Q: The target is an SRPBCC family protein, with this sequence: MVKIRLSARVPAPVEDVYRHVTAFGEDGLLDEKIVHERYSEDIRLDGAEYVYTEDTRIYEDDPPQIITWKCSFDYPNQRVMRAVDSNWSHRTDTFHPDRGFTHWTVMWEIQDNFFRSLIKYFAYKVGTHRSLRRQVINPVIKHFEKGFQ

The starting design is a 73-residue minibinder: QRPLKRSKKPIDFGEVLAKALLNPTGGILFSVDQYLGPEAYKEFRKRYPEAFNSAEAAMDAFEAAVAEVEANA

This is the structural model for those sequences.
């Protein structure tokens, strides 16, 4: 299992950062304005876990590519997302208050065979953490920086 | 019956990995599309319809397609 970890200090209270990142709040409800950013088409409860589904097809005429995640929420400190039917990949978000800021950590775990195949076949650039930070971390920081006045 | 060819465009591996980490099957198929390009991806889709069934099947098909490209290089 390959682990990739990013951390950031976000200028907002832990409850606000958690709700923005996960779409899940203290009231146990999902924020529909935020959910669309996850490409989730259907969110349902299965026992104590939430189930997201999304269609990730590249081209409109491809067969549907439905991916299903199971999510556990521990508001306001942790969210775990796991792929259904395997431990192929999962993501853990953690959130800790830090003097009016939030220390947010994202960890991805991915199977070794998948990771090795990607490295083998691509001439890759240094910048995996940079690309993940740009796509995942930076939008959240920018969102709260706009409100930090 | 076109032979599969590798795309000549540079590939941003960070982008490939970022998508694959969030969406295993879709991320592998995205990687195939980036590796082959849109024309060869259509041929891949015809040859390997099973690649759309699971992440493991997508990976096996990708490896087979790469082997074909390398054999024809």
């Amino acid at each position: 299992m390959v682990k990739i970890r990013l951390s950031a200090r976000v200028p907002a209270p832990v409850e606000d950062v958690y709700r923005h990142v996960t779409a899940f709040g203290e009231d146990g409800l999902l924020d529909e304005k935020i959910v669309h950013e996850r490409y989730s088409e259907d969110i349902r409860l299965d026992g104590a876990e939430y189930v997201y589904t999304e269609d990730t097809r590249i081209y409109e005429d491809d067969p549907p590519q439905i991916i299903t995640w199971k999510c556990s929420f521990d508001y306001p400190n942790q969210r775990v997302m796991r792929a259904v039917d395997s431990n192929w990949s999962h993501r853990t978000d953690t959130f800790h208050p830090d003097r009016g800021f939030t220390h947010w950590t994202v960890m991805w775990e991915i199977q070794d065979n998948f990771f090795r195949s990607l490295i083998k076949y691509f001439a890759y650039k240094v910048g995996t953490h940079r690309s993940l930070r740009r796509q995942v971390i930076n939008p959240v920081i920018k969102h709260f920086e706009k409100g930090f006045q | 019956q076109r032979p599969l060819k590798r795309s000549k465009k540079p590939i941003d591996f960070g982008e490939v990995l970022a998508k694959a980490l969030l969406n295993p099957t879709g991320g592998i198929l995205f990687s195939v599309d980036q590796y082959l390009g849109p024309e060869a991806y259509k041929e891949f889709r015809k040859r390997y319809p099973e690649a759309f069934n699971s992440a493991e099947a997508a990976m096996d098909a990708f490896e087979a397609a790469v082997a074909e490209v390398e054999a024809n290089a």

Where do the two meet?

A: The binder's first two helices lie against a largely hydrophobic target surface that includes Ile4, Trp88, Trp108, Phe122 and Leu132. Its third helix meets a target loop carrying Tyr59, Asp61 and Asp62, and its fifth rests on target Tyr121. All structures and effects here are computed from predictions of the interface, not measured.

Q: What does P24I+T25Y+G26Y do?

A: It ranks far worse than the start, which remains the working design. Binder Pro24 originally nestles against target Ile67, Trp69 and Trp88, while Thr25 and Gly26 of the binder only graze the surface. The variant cannot be placed reliably, so its contacts are unknown. The beginning of helix 2 may lack room for so much bulk.

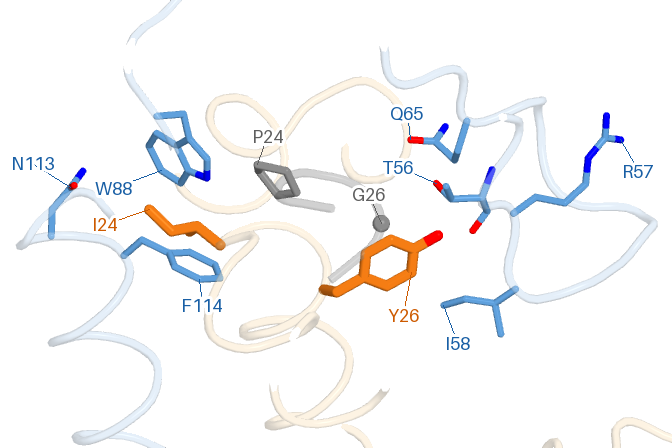
P24I and G26Y are overlaid on the earlier pose near target Thr56 and Trp88, with old side chains gray, new ones orange and target residues blue. In every panel, a dashed line is a polar contact in that particular model; some don't hold up in repeat predictions, and the text doesn't count them.

Q: And A18Y?

A: This substitution is predicted to boost binding, and it enters the working design. In helix 1, alanine touches only target Leu132, whereas tyrosine reaches Trp108, Gln135 and Val136, probably filling space that a methyl group leaves empty. Binder Asp12 also gains a hydrogen bond to target Ser131 and a salt bridge to Arg134.

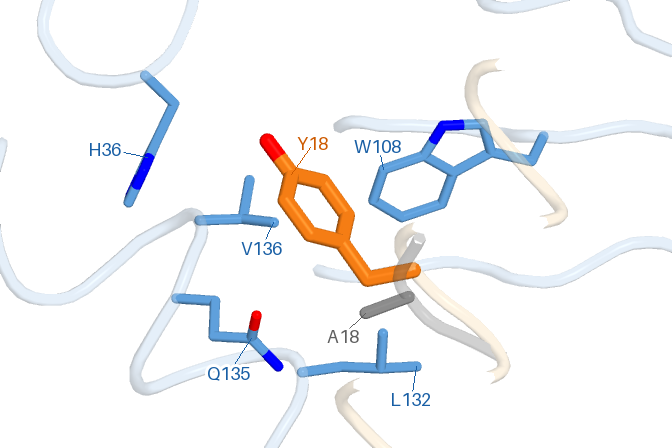
A18Y is shown with target Trp108, Leu132, Gln135 and Val136.

Q: How does N23F fare?

A: It is computed to be unfavorable and is dropped. This loop asparagine lies against target Thr56 and Ile67 and hydrogen-bonds to the threonine. Phenylalanine keeps both neighbors but cannot make that bond, which suggests that polarity matters here.

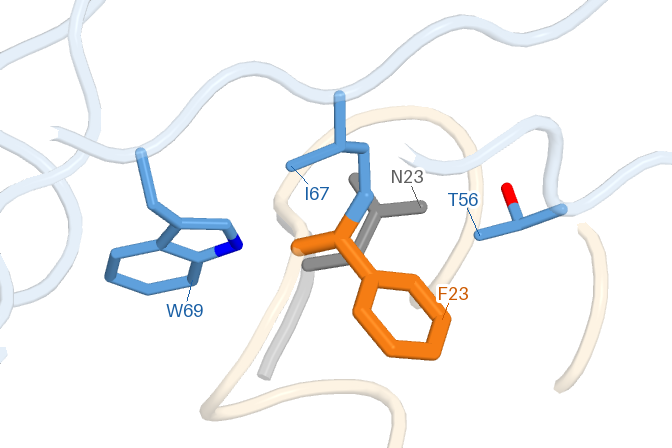
N23F appears beside target Thr56, Ile67 and Trp69.

Q: What about E15K+V16I+D33R?

A: The variant is predicted to bind more weakly. In helix 2, binder Asp33 hydrogen-bonds to target Tyr59 and touches Ile58; arginine merely rests on Tyr59. In helix 1, lysine loses most of glutamate's contact with target Gln135, while isoleucine, like valine, meets Phe122. Either charge reversal could be responsible.

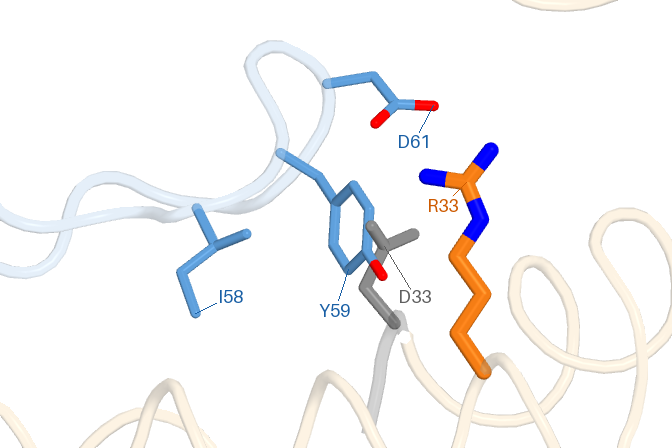
D33R is drawn with target Ile58, Tyr59 and Asp61.

Q: What happens with Y35F?

A: It is predicted to be tolerated, with no real gain, so tyrosine stays. Removing the hydroxyl costs this helix 2 residue its steady contact with target Phe122. New contacts elsewhere, such as binder Pro24 with target Phe114, may compensate.

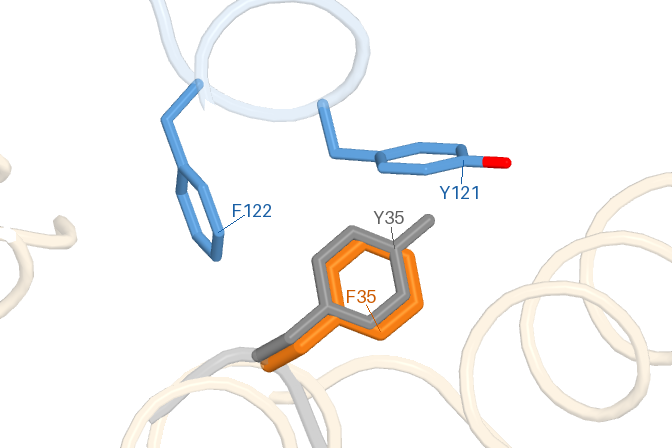
Y35F is shown near target Tyr121 and Phe122.

Q: And G14K+M59I?

A: The pair is predicted to diminish binding. Lysine extends from helix 1 onto target Ser131 and Gln135, which glycine only skims, but binder Asp12 loses its bonds to target Ser131 and Arg134. Lysine may be disturbing that network. In helix 5, however, isoleucine also trades methionine's contact with target Ser117 for Phe114, so the cause is uncertain.

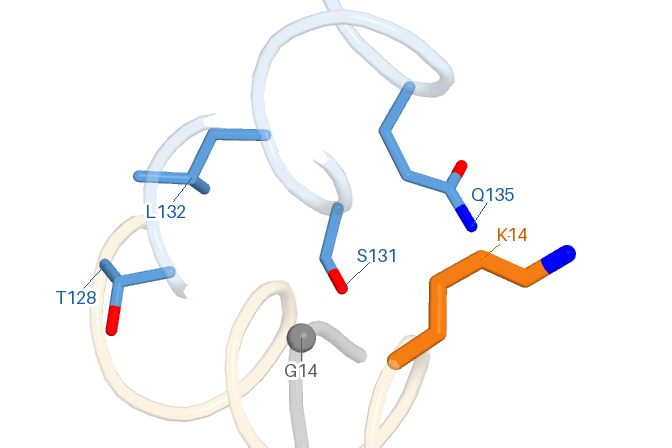
G14K appears with target Ser131 and Gln135.

Q: What comes of S31L+P38K?

A: It is computed to be favorable, and both substitutions join A18Y in the working design. Lysine in helix 3 lies against target Tyr59, which proline hardly reaches, and its charge may suit that acidic loop. Leucine in helix 2 gives up serine's contact with target Phe122 and just brushes Tyr121. Neither can be credited separately.

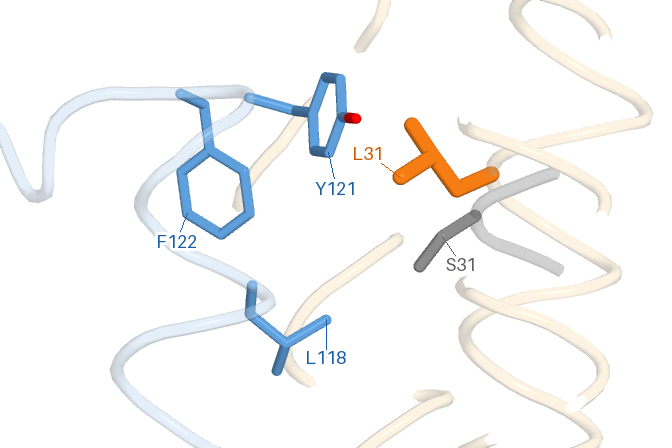
S31L is drawn near target Leu118, Tyr121 and Phe122.

Q: How about F13H+L22F+Y41F?

A: It ranks worse than the working design. In helix 1, histidine leaves target Phe122 and hydrogen-bonds to Tyr121, while binder Phe22 reaches target Trp69, Met81 and Arg91, where leucine made little contact. In helix 3, removing the hydroxyl of binder Tyr41 breaks its hydrogen bond to target Asp62. The losses may outweigh the added contacts.

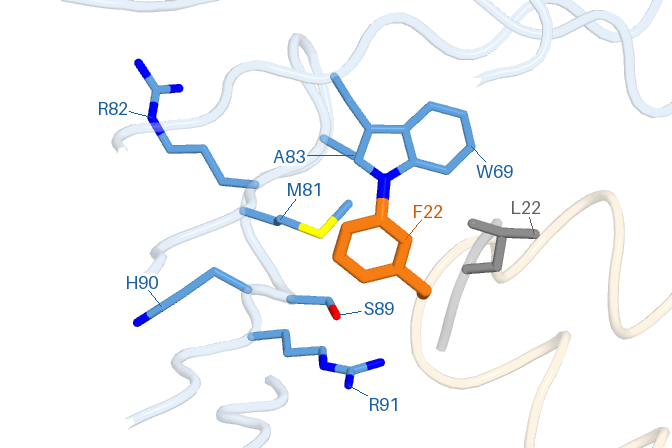
L22F is shown with target Trp69, Met81 and Arg91.

Q: And F13Y+F62A+E63L?

A: This combination is predicted to be damaging. Binder Tyr13 keeps target Phe122 and adds Lys125 and Thr128. In helix 5, though, alanine loses the ring that rested on target Tyr121, and leucine, while still touching Tyr121, forfeits glutamate's hydrogen bond to it and salt bridge to Lys120. A looser helix 5 is one possible explanation.

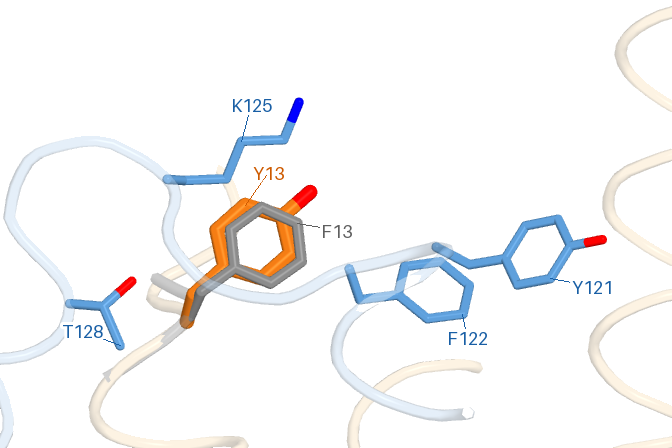
F13Y appears beside target Phe122, Lys125 and Thr128.

Q: What does G14P+Y18F+L22G do?

A: It is predicted to diminish binding greatly. Proline meets target Ser131, phenylalanine keeps Gln135 and Val136 but loses Leu132, and glycine, like leucine, makes only glancing contacts. These modest changes hardly explain so large a drop. Proline and glycine both tend to destabilize helices, so helix 1 itself may suffer.

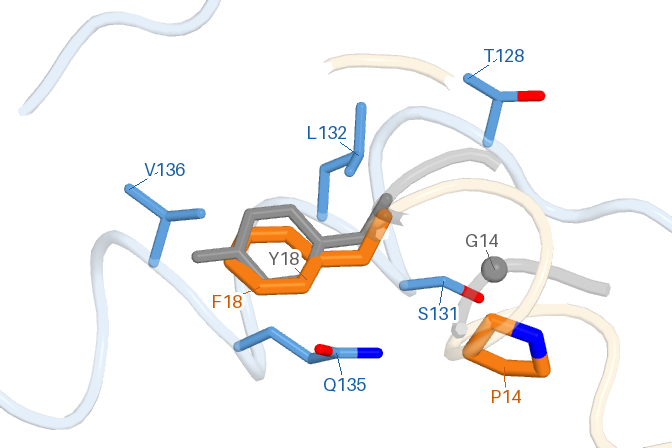
Y18F and G14P are drawn with target Ser131, Leu132, Gln135 and Val136.

Q: What about F62H+E63D?

A: It ranks about the same and is not adopted. Both new side chains have less contact with target Tyr121, and the hydrogen bond to it disappears, but aspartate preserves the salt bridge to target Lys120. Close packing on that tyrosine seems to be at least partly dispensable.

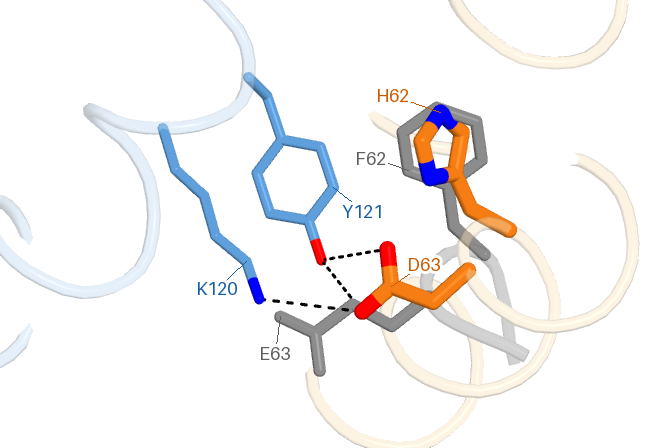
E63D and F62H are shown with target Lys120 and Tyr121.

Q: And V16I by itself?

A: It is computed to be neutral, so valine stays. The extra carbon exchanges a faint contact with target Phe122 for an equally faint one with Leu118. That points toward the charge reversals in E15K+V16I+D33R, although the working design has since changed.

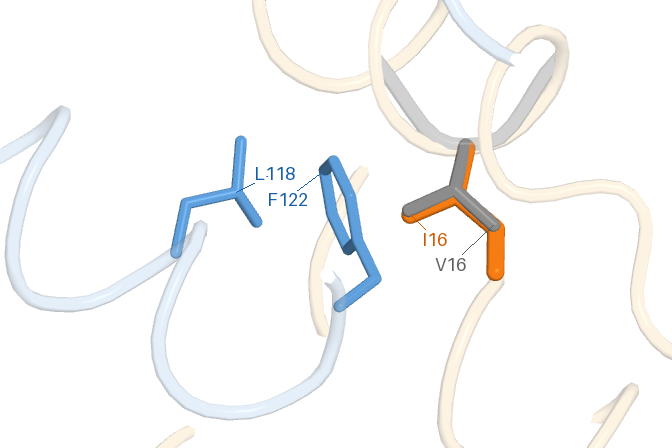
V16I appears near target Leu118 and Phe122.

Q: How does Q1E fare?

A: Predicted binding is essentially unchanged, and the substitution is left out. Neither glutamine nor glutamate at the binder's N-terminus holds a lasting contact with the target.

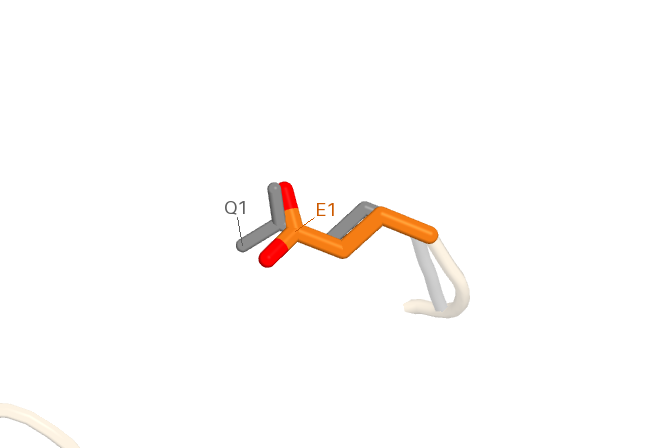
Q1E is shown with no target residue close enough to draw.

Q: What happens with D12Q?

A: The variant is predicted to bind more weakly. From the loop before helix 1, aspartate hydrogen-bonds to target Ser131 and pairs with Arg134. Neutral glutamine keeps neither interaction, suggesting that a short, negatively charged side chain suits this spot.

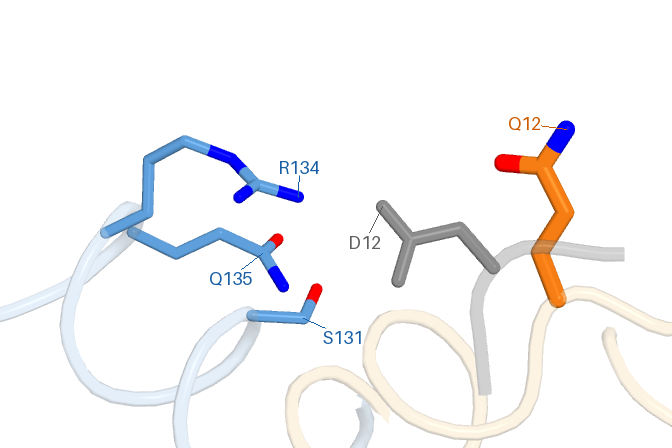
D12Q is drawn with target Ser131, Arg134 and Gln135.

Q: And L17F+L21P+L22K?

A: It is computed to be unfavorable, and the binder shifts on the target. Phenylalanine reaches more hydrophobic residues than binder Leu17 did, and lysine settles on target Trp69 and Ser89. But binder Leu21 sat among target Ile4, Trp108, Ile110 and Leu132, with a backbone hydrogen bond to Ser89, and proline touches only Thr56. Losing that anchor plausibly contributes.

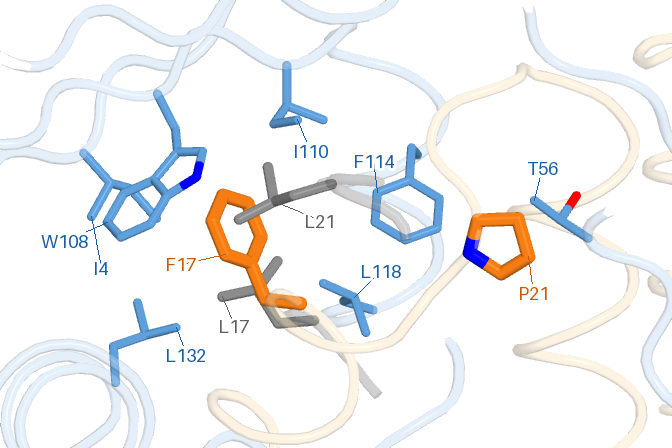
L17F and L21P appear with target Ile4, Thr56, Trp108 and Ile110.

Q: What comes of F52I+E63I?

A: It is predicted to be severely damaging. Binder Phe52, in helix 4, lies over target Asp62 and Pro63 and makes a backbone hydrogen bond to Gln65; isoleucine retains only slight contact. Binder Ile63 loses the polar links to target Lys120 and Tyr121. A β-branched side chain may be a poor replacement for the flat ring, though the two effects are not separated.

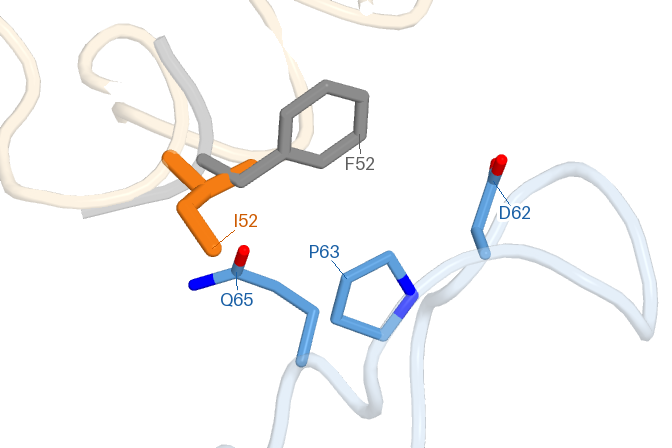
F52I is shown beside target Asp62, Pro63 and Gln65.

Q: How about F62K?

A: It ranks far worse. Phenylalanine leans on target Tyr121, and with lysine no dependable arrangement of the complex emerges. Since histidine is tolerated here alongside E63D, reduced contact alone is an unlikely cause. A flexible, charged side chain may upset the packing of helix 5.

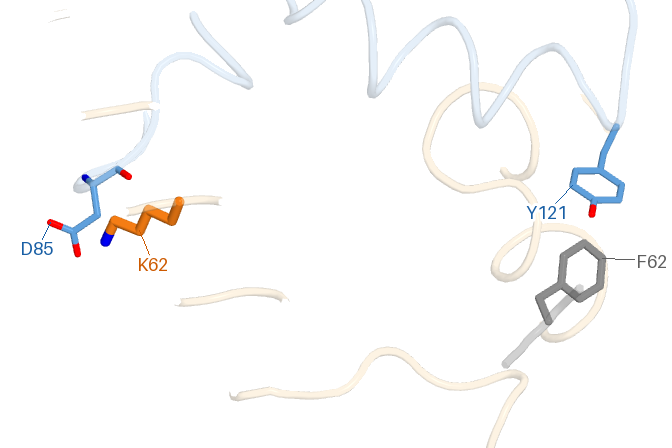
F62K is overlaid on the earlier pose near target Asp85 and Tyr121.

Q: And F30E+E63L+E70K?

A: This variant is predicted to be advantageous and becomes the working design. Its direct contacts do not explain why. Glutamate in helix 2 largely releases target Ile58, leucine loses Lys120 and Tyr121, and binder position 70 has no stable partner before or after. The benefit may be indirect, as helix 1 gains contacts with target Ile119, Phe122 and Lys125. Binder Glu63 evidently can be replaced, which casts more suspicion on F62A and F52I in the earlier combinations.

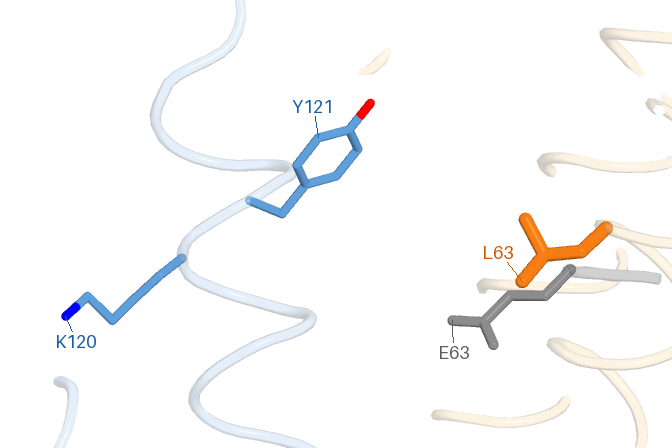
E63L is drawn with target Lys120 and Tyr121.

Q: Which design ranks best overall?

A: The one carrying A18Y+F30E+S31L+P38K+E63L+E70K. It ranks far better than the start, and its interface is predicted with confidence. Its sequence is: QRPLKRSKKPIDFGEVLYKALLNPTGGILELVDQYLGKEAYKEFRKRYPEAFNSAEAAMDAFLAAVAEVKANA

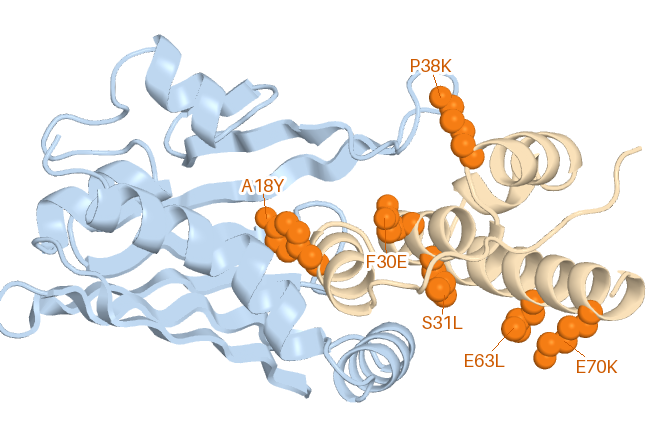
The whole final complex is shown with the target pale blue, the binder pale orange and side chains that differ from the start as orange spheres.

Q: So what does this target want from a binder?

A: The predictions favor a hydrophobic face on helix 1, with binder Tyr18 against target Trp108, Leu132, Gln135 and Val136, binder Leu21 against target Ile4 and Ile110, and binder Phe13 and Leu17 around target Phe122. Around that core they favor specific polar partners: binder Asp12 near target Ser131 and Arg134, and binder Asn23 bonded to target Thr56.

On evidence from combined substitutions, they also favor keeping binder Pro24 and Phe52, and meeting the target's Tyr59 to Asp62 loop with binder Asp33, Lys38 and Tyr41. Binder Arg45, never varied, supplies salt bridges there. Binder position 62 seems to prefer a ring, despite having no steady target contact in the final model, while positions 1, 16 and 35 accept conservative changes.

The predictions argue against lysine at binder position 62 and against removing the polar bonds at 12 and 23. Less directly, they disfavor bulky residues at the beginning of helix 2 and new prolines or glycines in helix 1.